# Designing a minibinder against UPF0122 protein QP433_04025

The target is UPF0122 protein QP433_04025 from Facklamia hominis, or possibly one domain of it.

Target sequence: MTLEKTVYMNKLLSFYQDLLTEKQQAIMRDYYEEDYSLAEISQNQGISRQGVHDHVRRSEQALLELESVLHLAQKSDQRLANYRHLESIIDRPTEASHLLKQLIQEEMNL

Starting design, a 92-residue minibinder: MFSESDEELYDEVEDLLRELKRKAEALEKRGGPSFVLDIFRERYEEFYEKGEEAAENGDNSERTLRRIILKILFNIEILERLEEADDDDDDD

Computed backbone of the complex, before any changes:
Amino acid sequence: MTLEKTVYMNKLLSFYQDLLTEKQQAIMRDYYEEDYSLAEISQNQGISRQGVHDHVRRSEQALLELESVLHLAQKSDQRLANYRHLESIIDRPTEASHLLKQLIQEEMNL
Amino acid sequence: MFSESDEELYDEVEDLLRELKRKAEALEKRGGPSFVLDIFRERYEEFYEKGEEAAENGDNSERTLRRIILKILFNIEILERLEEADDDDDDD
Repeated sequence: MTLEKTVYMNKLLSFYQDLLTEKQQAIMRDYYEEDYSLAEISQNQGISRQGVHDHVRRSEQALLELESVLHLAQKSDQRLANYRHLESIIDRPTEASHLLKQLIQEEMNL
Repeated sequence: MFSESDEELYDEVEDLLRELKRKAEALEKRGGPSFVLDIFRERYEEFYEKGEEAAENGDNSERTLRRIILKILFNIEILERLEEADDDDDDD
């Protein structure tokens, strides 16, 4: 598993994880956030290693399907890029620049 | 033992679960995203079980039932957004 895939999947989880079952959410947190092995997750969640692998795979596909239709992560990236571009145009600290900092912070905390 | 408030909240859970199921089935017939719809089916059963447990337990059941209701409403909203996106992509 590459760092790039891990970063991307954690981004998708930040938008969509509440749509997964509670069991799948726990498994995906163990796998992508905590970086546990399949054997460790199997022990933590009380299911077989194959069951863990199946849950991760099904959850990954669901996250990809959600993003391919809803584009929440892509739209968030575009908003962030636009906010940072606007911020770079502002020469001095202003009320507008403070609002942009708030919008950037809120977007990154989703 | 159900209080009157808990009975009303549980009835709402059941009503919303029927709506969730109908919307998921309608999207499935149109060829919607299969992995997402499989998970929604499992979410339906999870919400049903947790709603019954909360209503039977009695301890903090109102708070738990309200949280379940909010989660079901969120899932319904996402199904509606998936339906809208499918309509927009259909023939246009």

The binder presents its second and third helices. At the start of helix 2, the backbone of S34, F35 and V36 hydrogen-bonds to target E65. Further along, R43 bonds to the backbone of target D18 and L20, and K50 forms a salt bridge with target E22. Binder F40, F74 and I78 lean on target L19, while L82 covers target V69 and L70.

All structures and binding changes here come from a model's predictions, not from measurements. Each variant applies swaps to the binder and is compared with the reference, the best design so far.

## 1. E46→D/I69→V

Computed binding falls sharply. Binder E46 lies against target T21 and E22 and bonds to the E22 backbone, which a shorter aspartate may not reach. Binder I69 has no steady contact. The model cannot place this variant reliably, so the cause stays open.

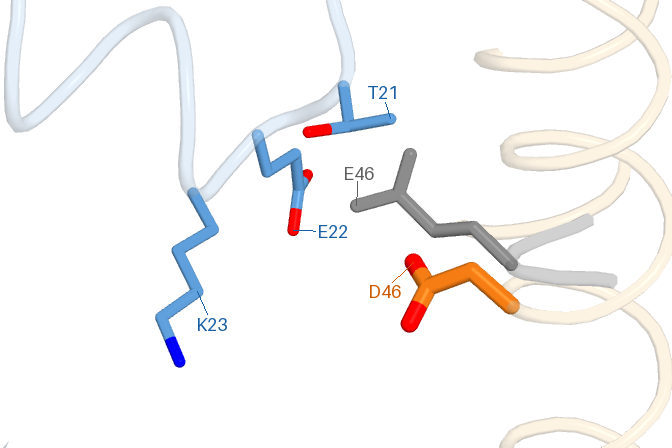
E46→D beside target T21, E22 and K23, with the old side chain gray, the new one orange and target residues blue. The close-ups each come from a single predicted structure, whose polar contacts are dashed; only those that persist from model to model count as bonds in the text.

## 2. I72→A/R81→E

This variant is expected to be a much weaker binder and has no dependable pose. Binder I72 makes no lasting contact, and R81 only grazes target L70 and L72. Lost packing within the binder or the charge reversal could be responsible.

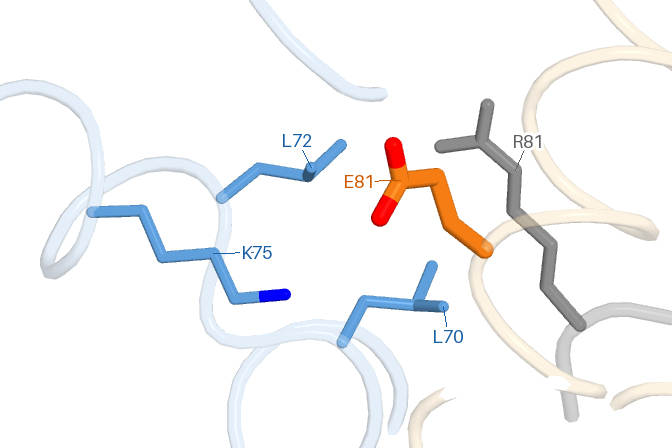
R81→E near target L70, L72 and K75.

## 3. S34→K/R43→A

The pair is predicted to be very harmful, leaving the pose uncertain. Binder S34 bonds to target E65 through its backbone, which lysine could still do. Alanine, however, cannot replace the arginine's bonds to the backbone of target D18 and L20, making R43→A the likelier cause.

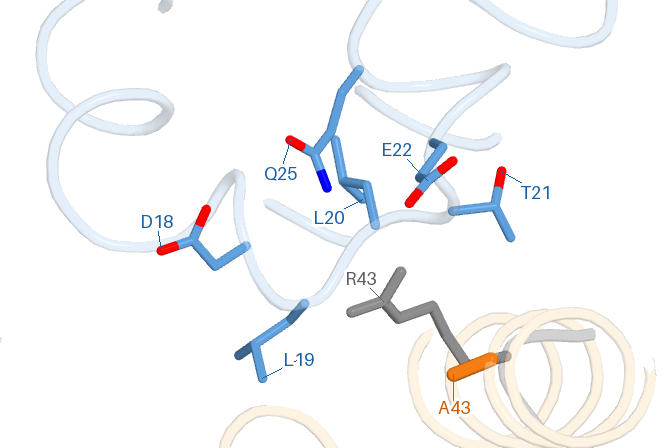
R43→A, overlaid on the reference pose, at target D18 to E22.

## 4. V36→T/L82→F

Computed binding goes up greatly, and this variant becomes the reference. Threonine gives up valine's nonpolar contacts but keeps the backbone bond to target E65 and adds another through its hydroxyl. Binder F82 spreads over target E65, L66 and V69, where leucine covered V69 and L70. A better-satisfied carboxylate and a broader nonpolar surface may both contribute.

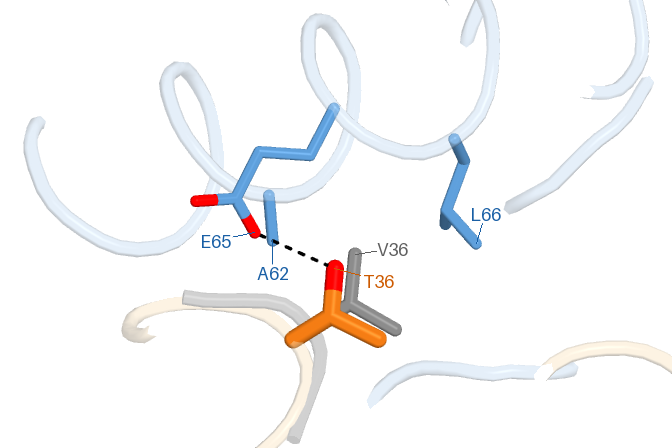
V36→T among target A62, E65 and L66.

## 5. T36→A/E46→D/A85→K

A much weaker binder is expected. Binder A36 keeps only the backbone bond to target E65, and S34 loses its own. D46 drops the bond to the target E22 backbone while remaining near that like charge. K85 gains contact with target V69, but the lost hydrogen bonds probably matter more.

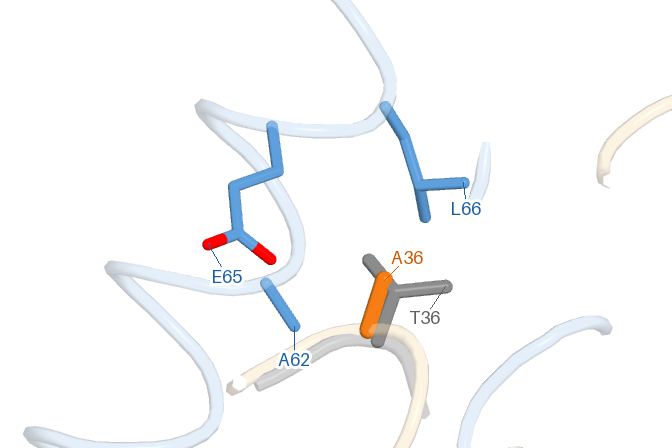
T36→A beside target A62, E65 and L66.

## 6. P33→K/F35→V/R81→L

Computed binding drops steeply, and no trustworthy pose emerges. In the reference, binder P33 touches target E65, F35 spans target R58, Q61, A62 and E65, and R81 rests on target V69 and L70. Valine is probably too small to cover the ring's footprint, though any of the swaps could matter.

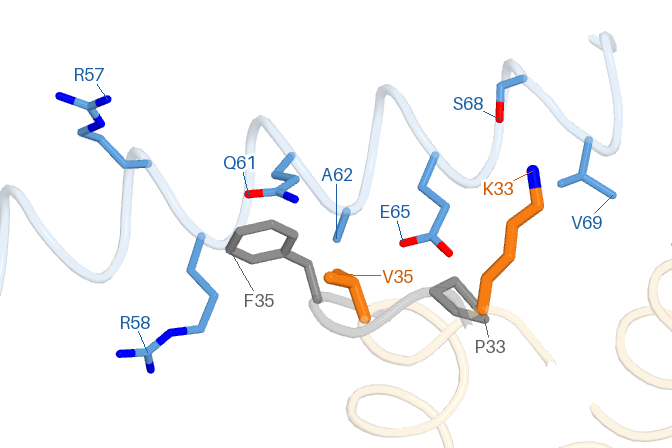
F35→V and P33→K near target R58, Q61, A62 and E65.

## 7. E46→D/L73→K

These swaps are predicted to be harmless, with no gain to displace the reference. Binder D46 again loses the bond to the target E22 backbone, and position 73 has no steady contact either way. That bond seems dispensable here, which points toward T36→A in variant 5.

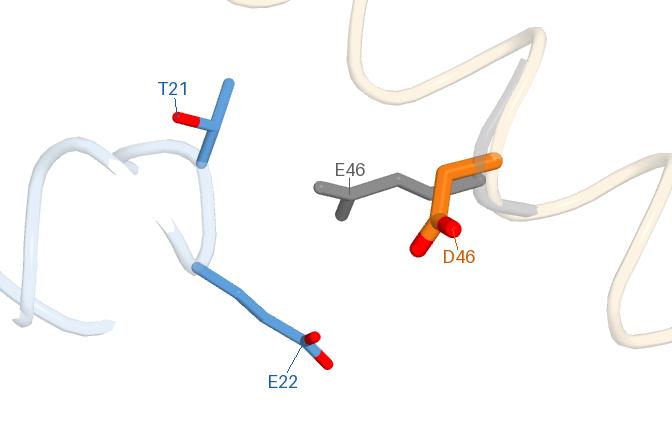
E46→D next to target T21 and E22.

## 8. E14→M/I68→K

Computed binding goes far down, with no reliable pose. Neither binder position steadily touches the target, so contacts do not explain this. A lysine in place of isoleucine might disturb the binder's own fold.

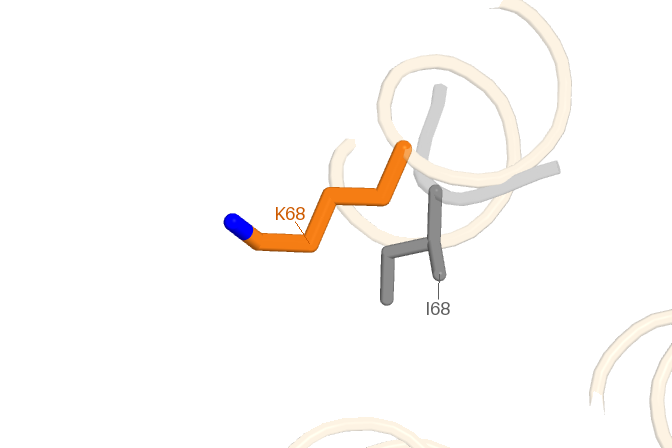
I68→K, overlaid on the reference pose, with no target residue close enough to draw.

## 9. E46→D/F74→Y/R81→M

The combination is predicted to be very harmful, and its placement is unresolved. With D46 tolerated in variant 7, suspicion falls on the others. Tyrosine adds a hydroxyl to the binder ring that meets nonpolar target L19, and methionine removes the charge from a side chain lying along target V69 and L70.

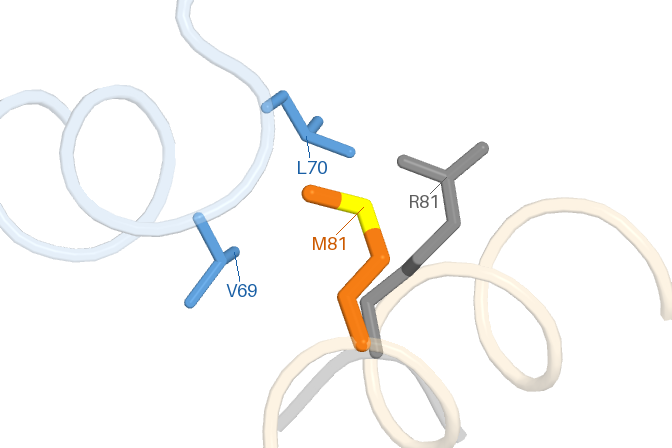
R81→M, overlaid on the reference pose, by target V69 and L70.

## 10. K71→I/N75→A/A85→K

This variant is expected to be a stronger binder and becomes the reference. Binder K71 had no steady contact in the outgoing reference, whereas I71 rests against target D18. Positions 75 and 85 only brush the target.

Elsewhere, binder R67 gains a salt bridge to target D18, F40 regains target L19, and R43 recovers its bond to the L20 backbone, though a few contacts lapse. The gain may come from a better fit around this stretch.

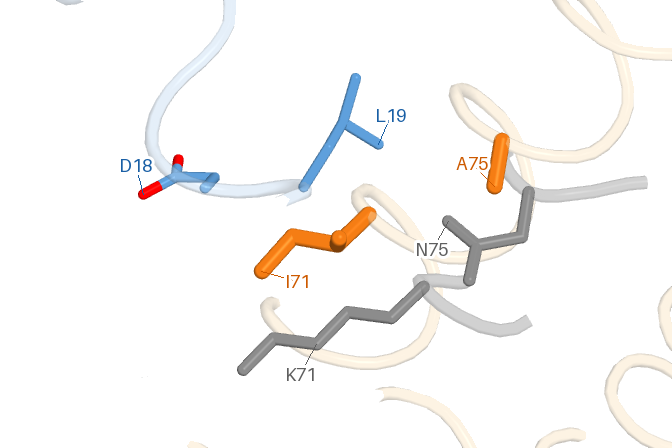
K71→I and N75→A near target D18 and L19.

## 11. S34→D/F35→Y/R43→F

Computed binding collapses, and the model finds no convincing pose. Phenylalanine cannot supply binder R43's hydrogen bonds to the target backbone. D34 would also bring a negative charge near target E65, and Y35 adds a hydroxyl to a ring in broad contact.

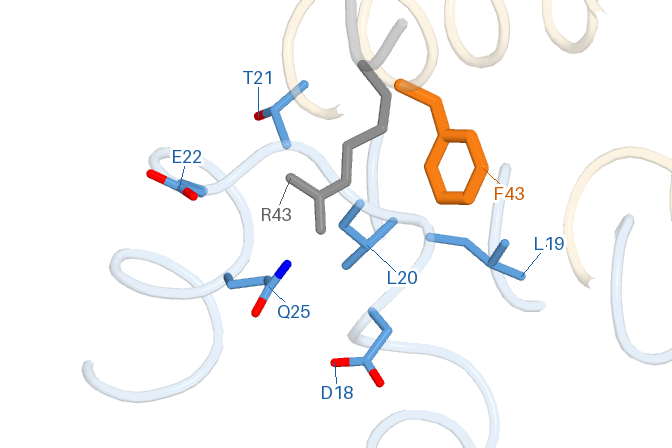
R43→F, overlaid on the reference pose, against target D18 to E22.

## 12. T36→E/E42→Y

Expect a far weaker binder, with an uncertain pose. Glutamate replaces the binder hydroxyl that bonds to target E65 with a larger group that should repel it. Binder E42 only skims target T21, so it seems the lesser suspect.

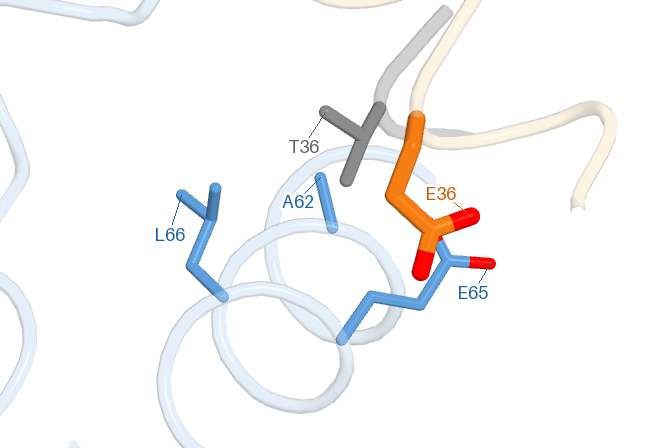
T36→E, overlaid on the reference pose, facing target A62, E65 and L66.

## 13. E46→F/R81→A

Computed binding goes down heavily. Binder F46 still touches target E22 but loses the backbone bond and T21, while A81 keeps target V69 and loses L70. Binder I71 and F74 also lose contact with target D18 and Y16, respectively. Removing the like charge near E22 apparently does not offset this thinner interface.

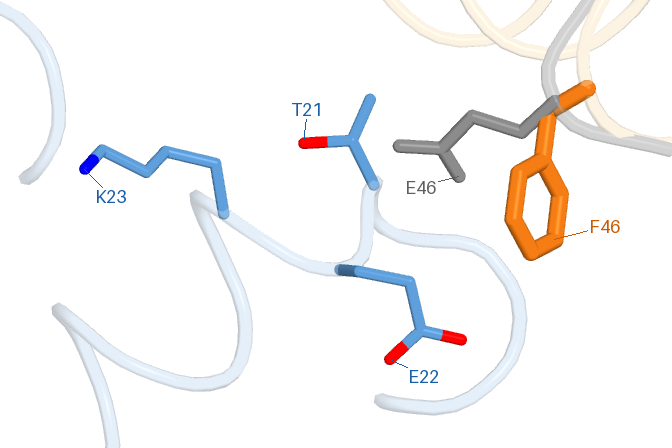
E46→F beside target T21, E22 and K23.

## 14. E42→L/K50→I/F82→A

These swaps are predicted to do great harm, and the pose becomes unreliable. Binder E42 contributes little contact, but isoleucine cannot form K50's salt bridge with target E22. Alanine also removes the ring covering target E65 and V69. Either loss could explain the result.

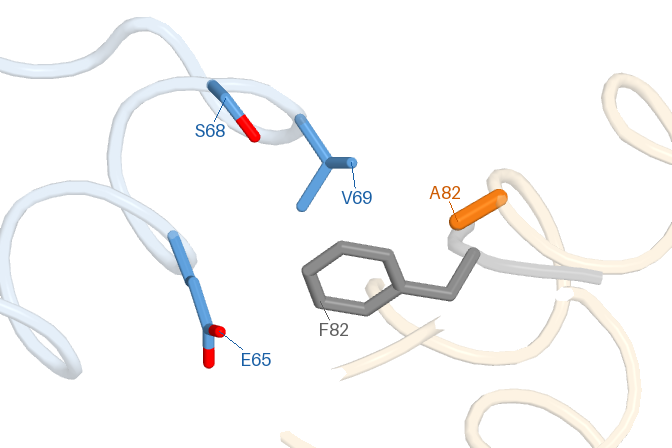
F82→A, overlaid on the reference pose, near target E65, S68 and V69.

## 15. F40→E/R67→E

A much weaker binder is expected, with no secure placement. One glutamate replaces the binder ring against nonpolar target L19. The other turns a salt bridge with target D18 into a likely repulsion. Both suit this acidic, partly greasy stretch poorly.

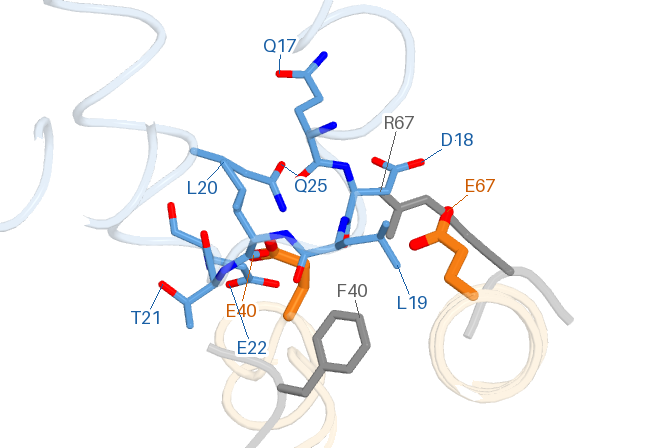
R67→E and F40→E, overlaid on the reference pose, around target D18 and L19.

## 16. E42→D/I78→A

Computed binding goes up, and this variant becomes the reference. Binder position 42 still only brushes target T21. I78 pressed against target L19, L66 and L70, whereas A78 just grazes L66, V69 and L70. Binder F82 regains target L66, so less bulk may let the helix settle better, though neither swap is tested alone.

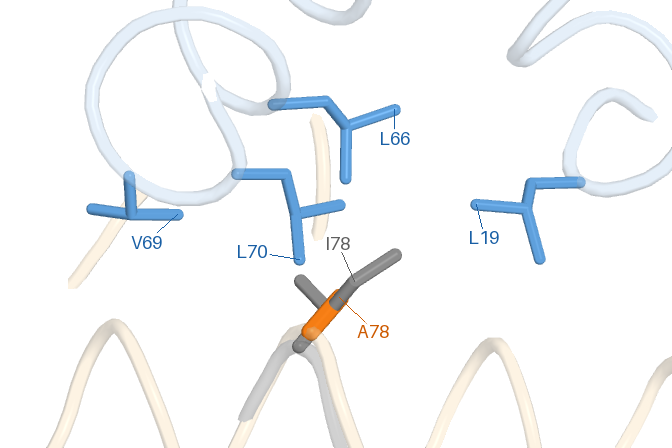
I78→A among target L19, L66, V69 and L70.

## 17. S34→T/T36→L

The pair is predicted to be severely harmful, leaving no credible pose. Binder S34 and T36 both bond to target E65, and T36 also touches target L66. Leucine lacks the hydroxyl and may crowd the site, while branched T34 could shift the start of the helix.

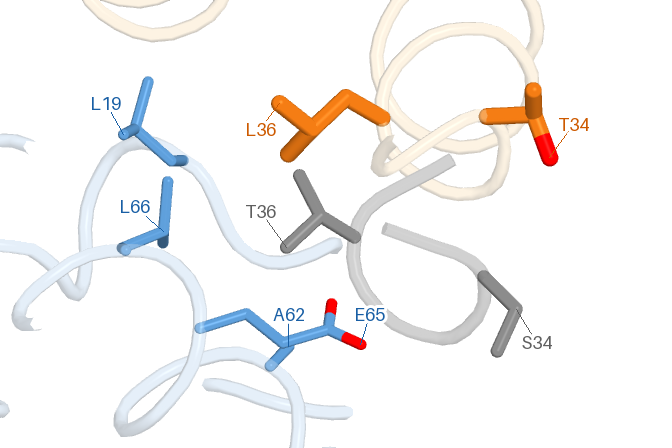
T36→L and S34→T, overlaid on the reference pose, near target A62, E65 and L66.

## 18. E77→Y/F82→H

Computed binding falls a long way, and the pose is in doubt. Histidine is smaller and more polar than binder F82, so it probably suits target L66 and V69 less well. Tyrosine adds bulk where binder E77 already meets target L70.

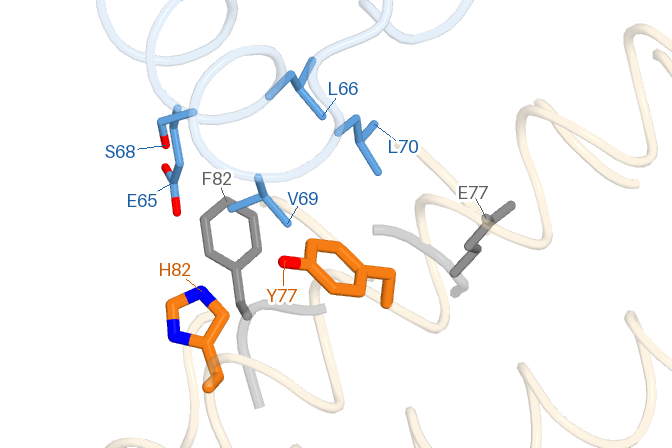
F82→H and E77→Y along target E65, L66, V69 and L70.

## 19. R43→N/E77→G

This variant is expected to bind far more weakly and cannot be placed reliably. Asparagine is probably too short for binder R43's bonds to the backbone of target D18 and L20. Glycine removes the side chain touching target L70 and may loosen helix 3.

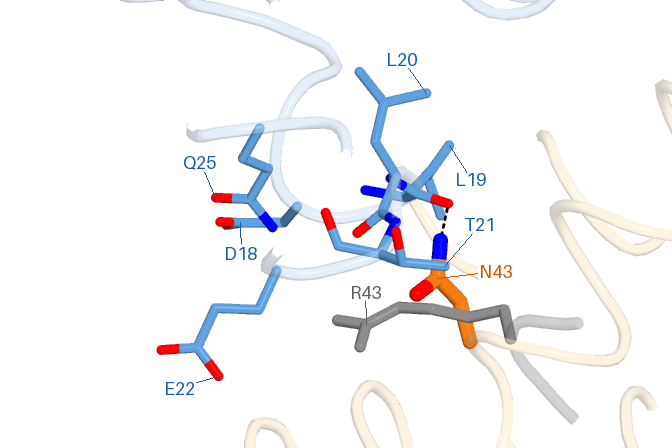
R43→N near target D18, L19, L20 and T21.

## What this target wants

The best design is variant 16, which carries V36→T/E42→D/K71→I/N75→A/I78→A/F82 in place of L82, along with A85→K. Its modelled interface is confident, and its computed binding is far above the start.

Final sequence: MFSESDEELYDEVEDLLRELKRKAEALEKRGGPSFTLDIFRDRYEEFYEKGEEAAENGDNSERTLRRIILIILFAIEALERFEEKDDDDDDD

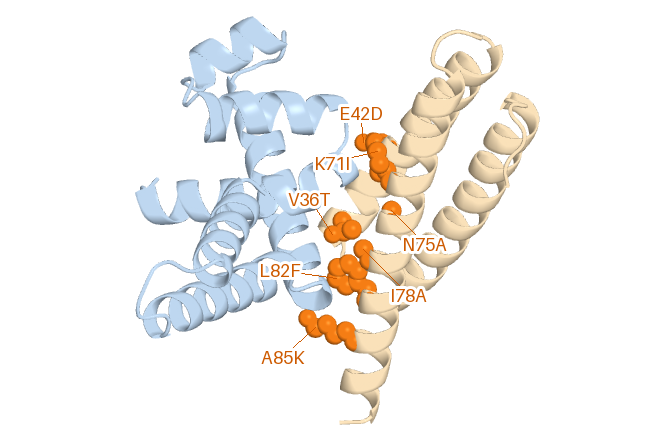
The final complex, with the target pale blue, the binder pale orange and side chains changed from the start as orange spheres.

The predictions favor a binder that offers target E65 backbone hydrogen bonds from positions 34 to 36, plus a small hydroxyl side chain at 36. They favor arginine at 43 to reach the backbone of target D18 and L20, with binder R67 and K50 pairing with target D18 and E22.

Phenylalanines carry much of the nonpolar contact: binder F35 over target R58 to E65, F40 and F74 at target L19, and F82 across target L66 and V69. Binder R81 lies along target V69 and L70, I71 meets target D18, and alanine suffices at 78.

The predictions argue against replacing R43 or R81, shrinking the phenylalanines or making them polar, and adding acids beside target D18 or E65. Even positions away from the interface deserve care. Because every variant combines swaps, these preferences for single positions remain inferences.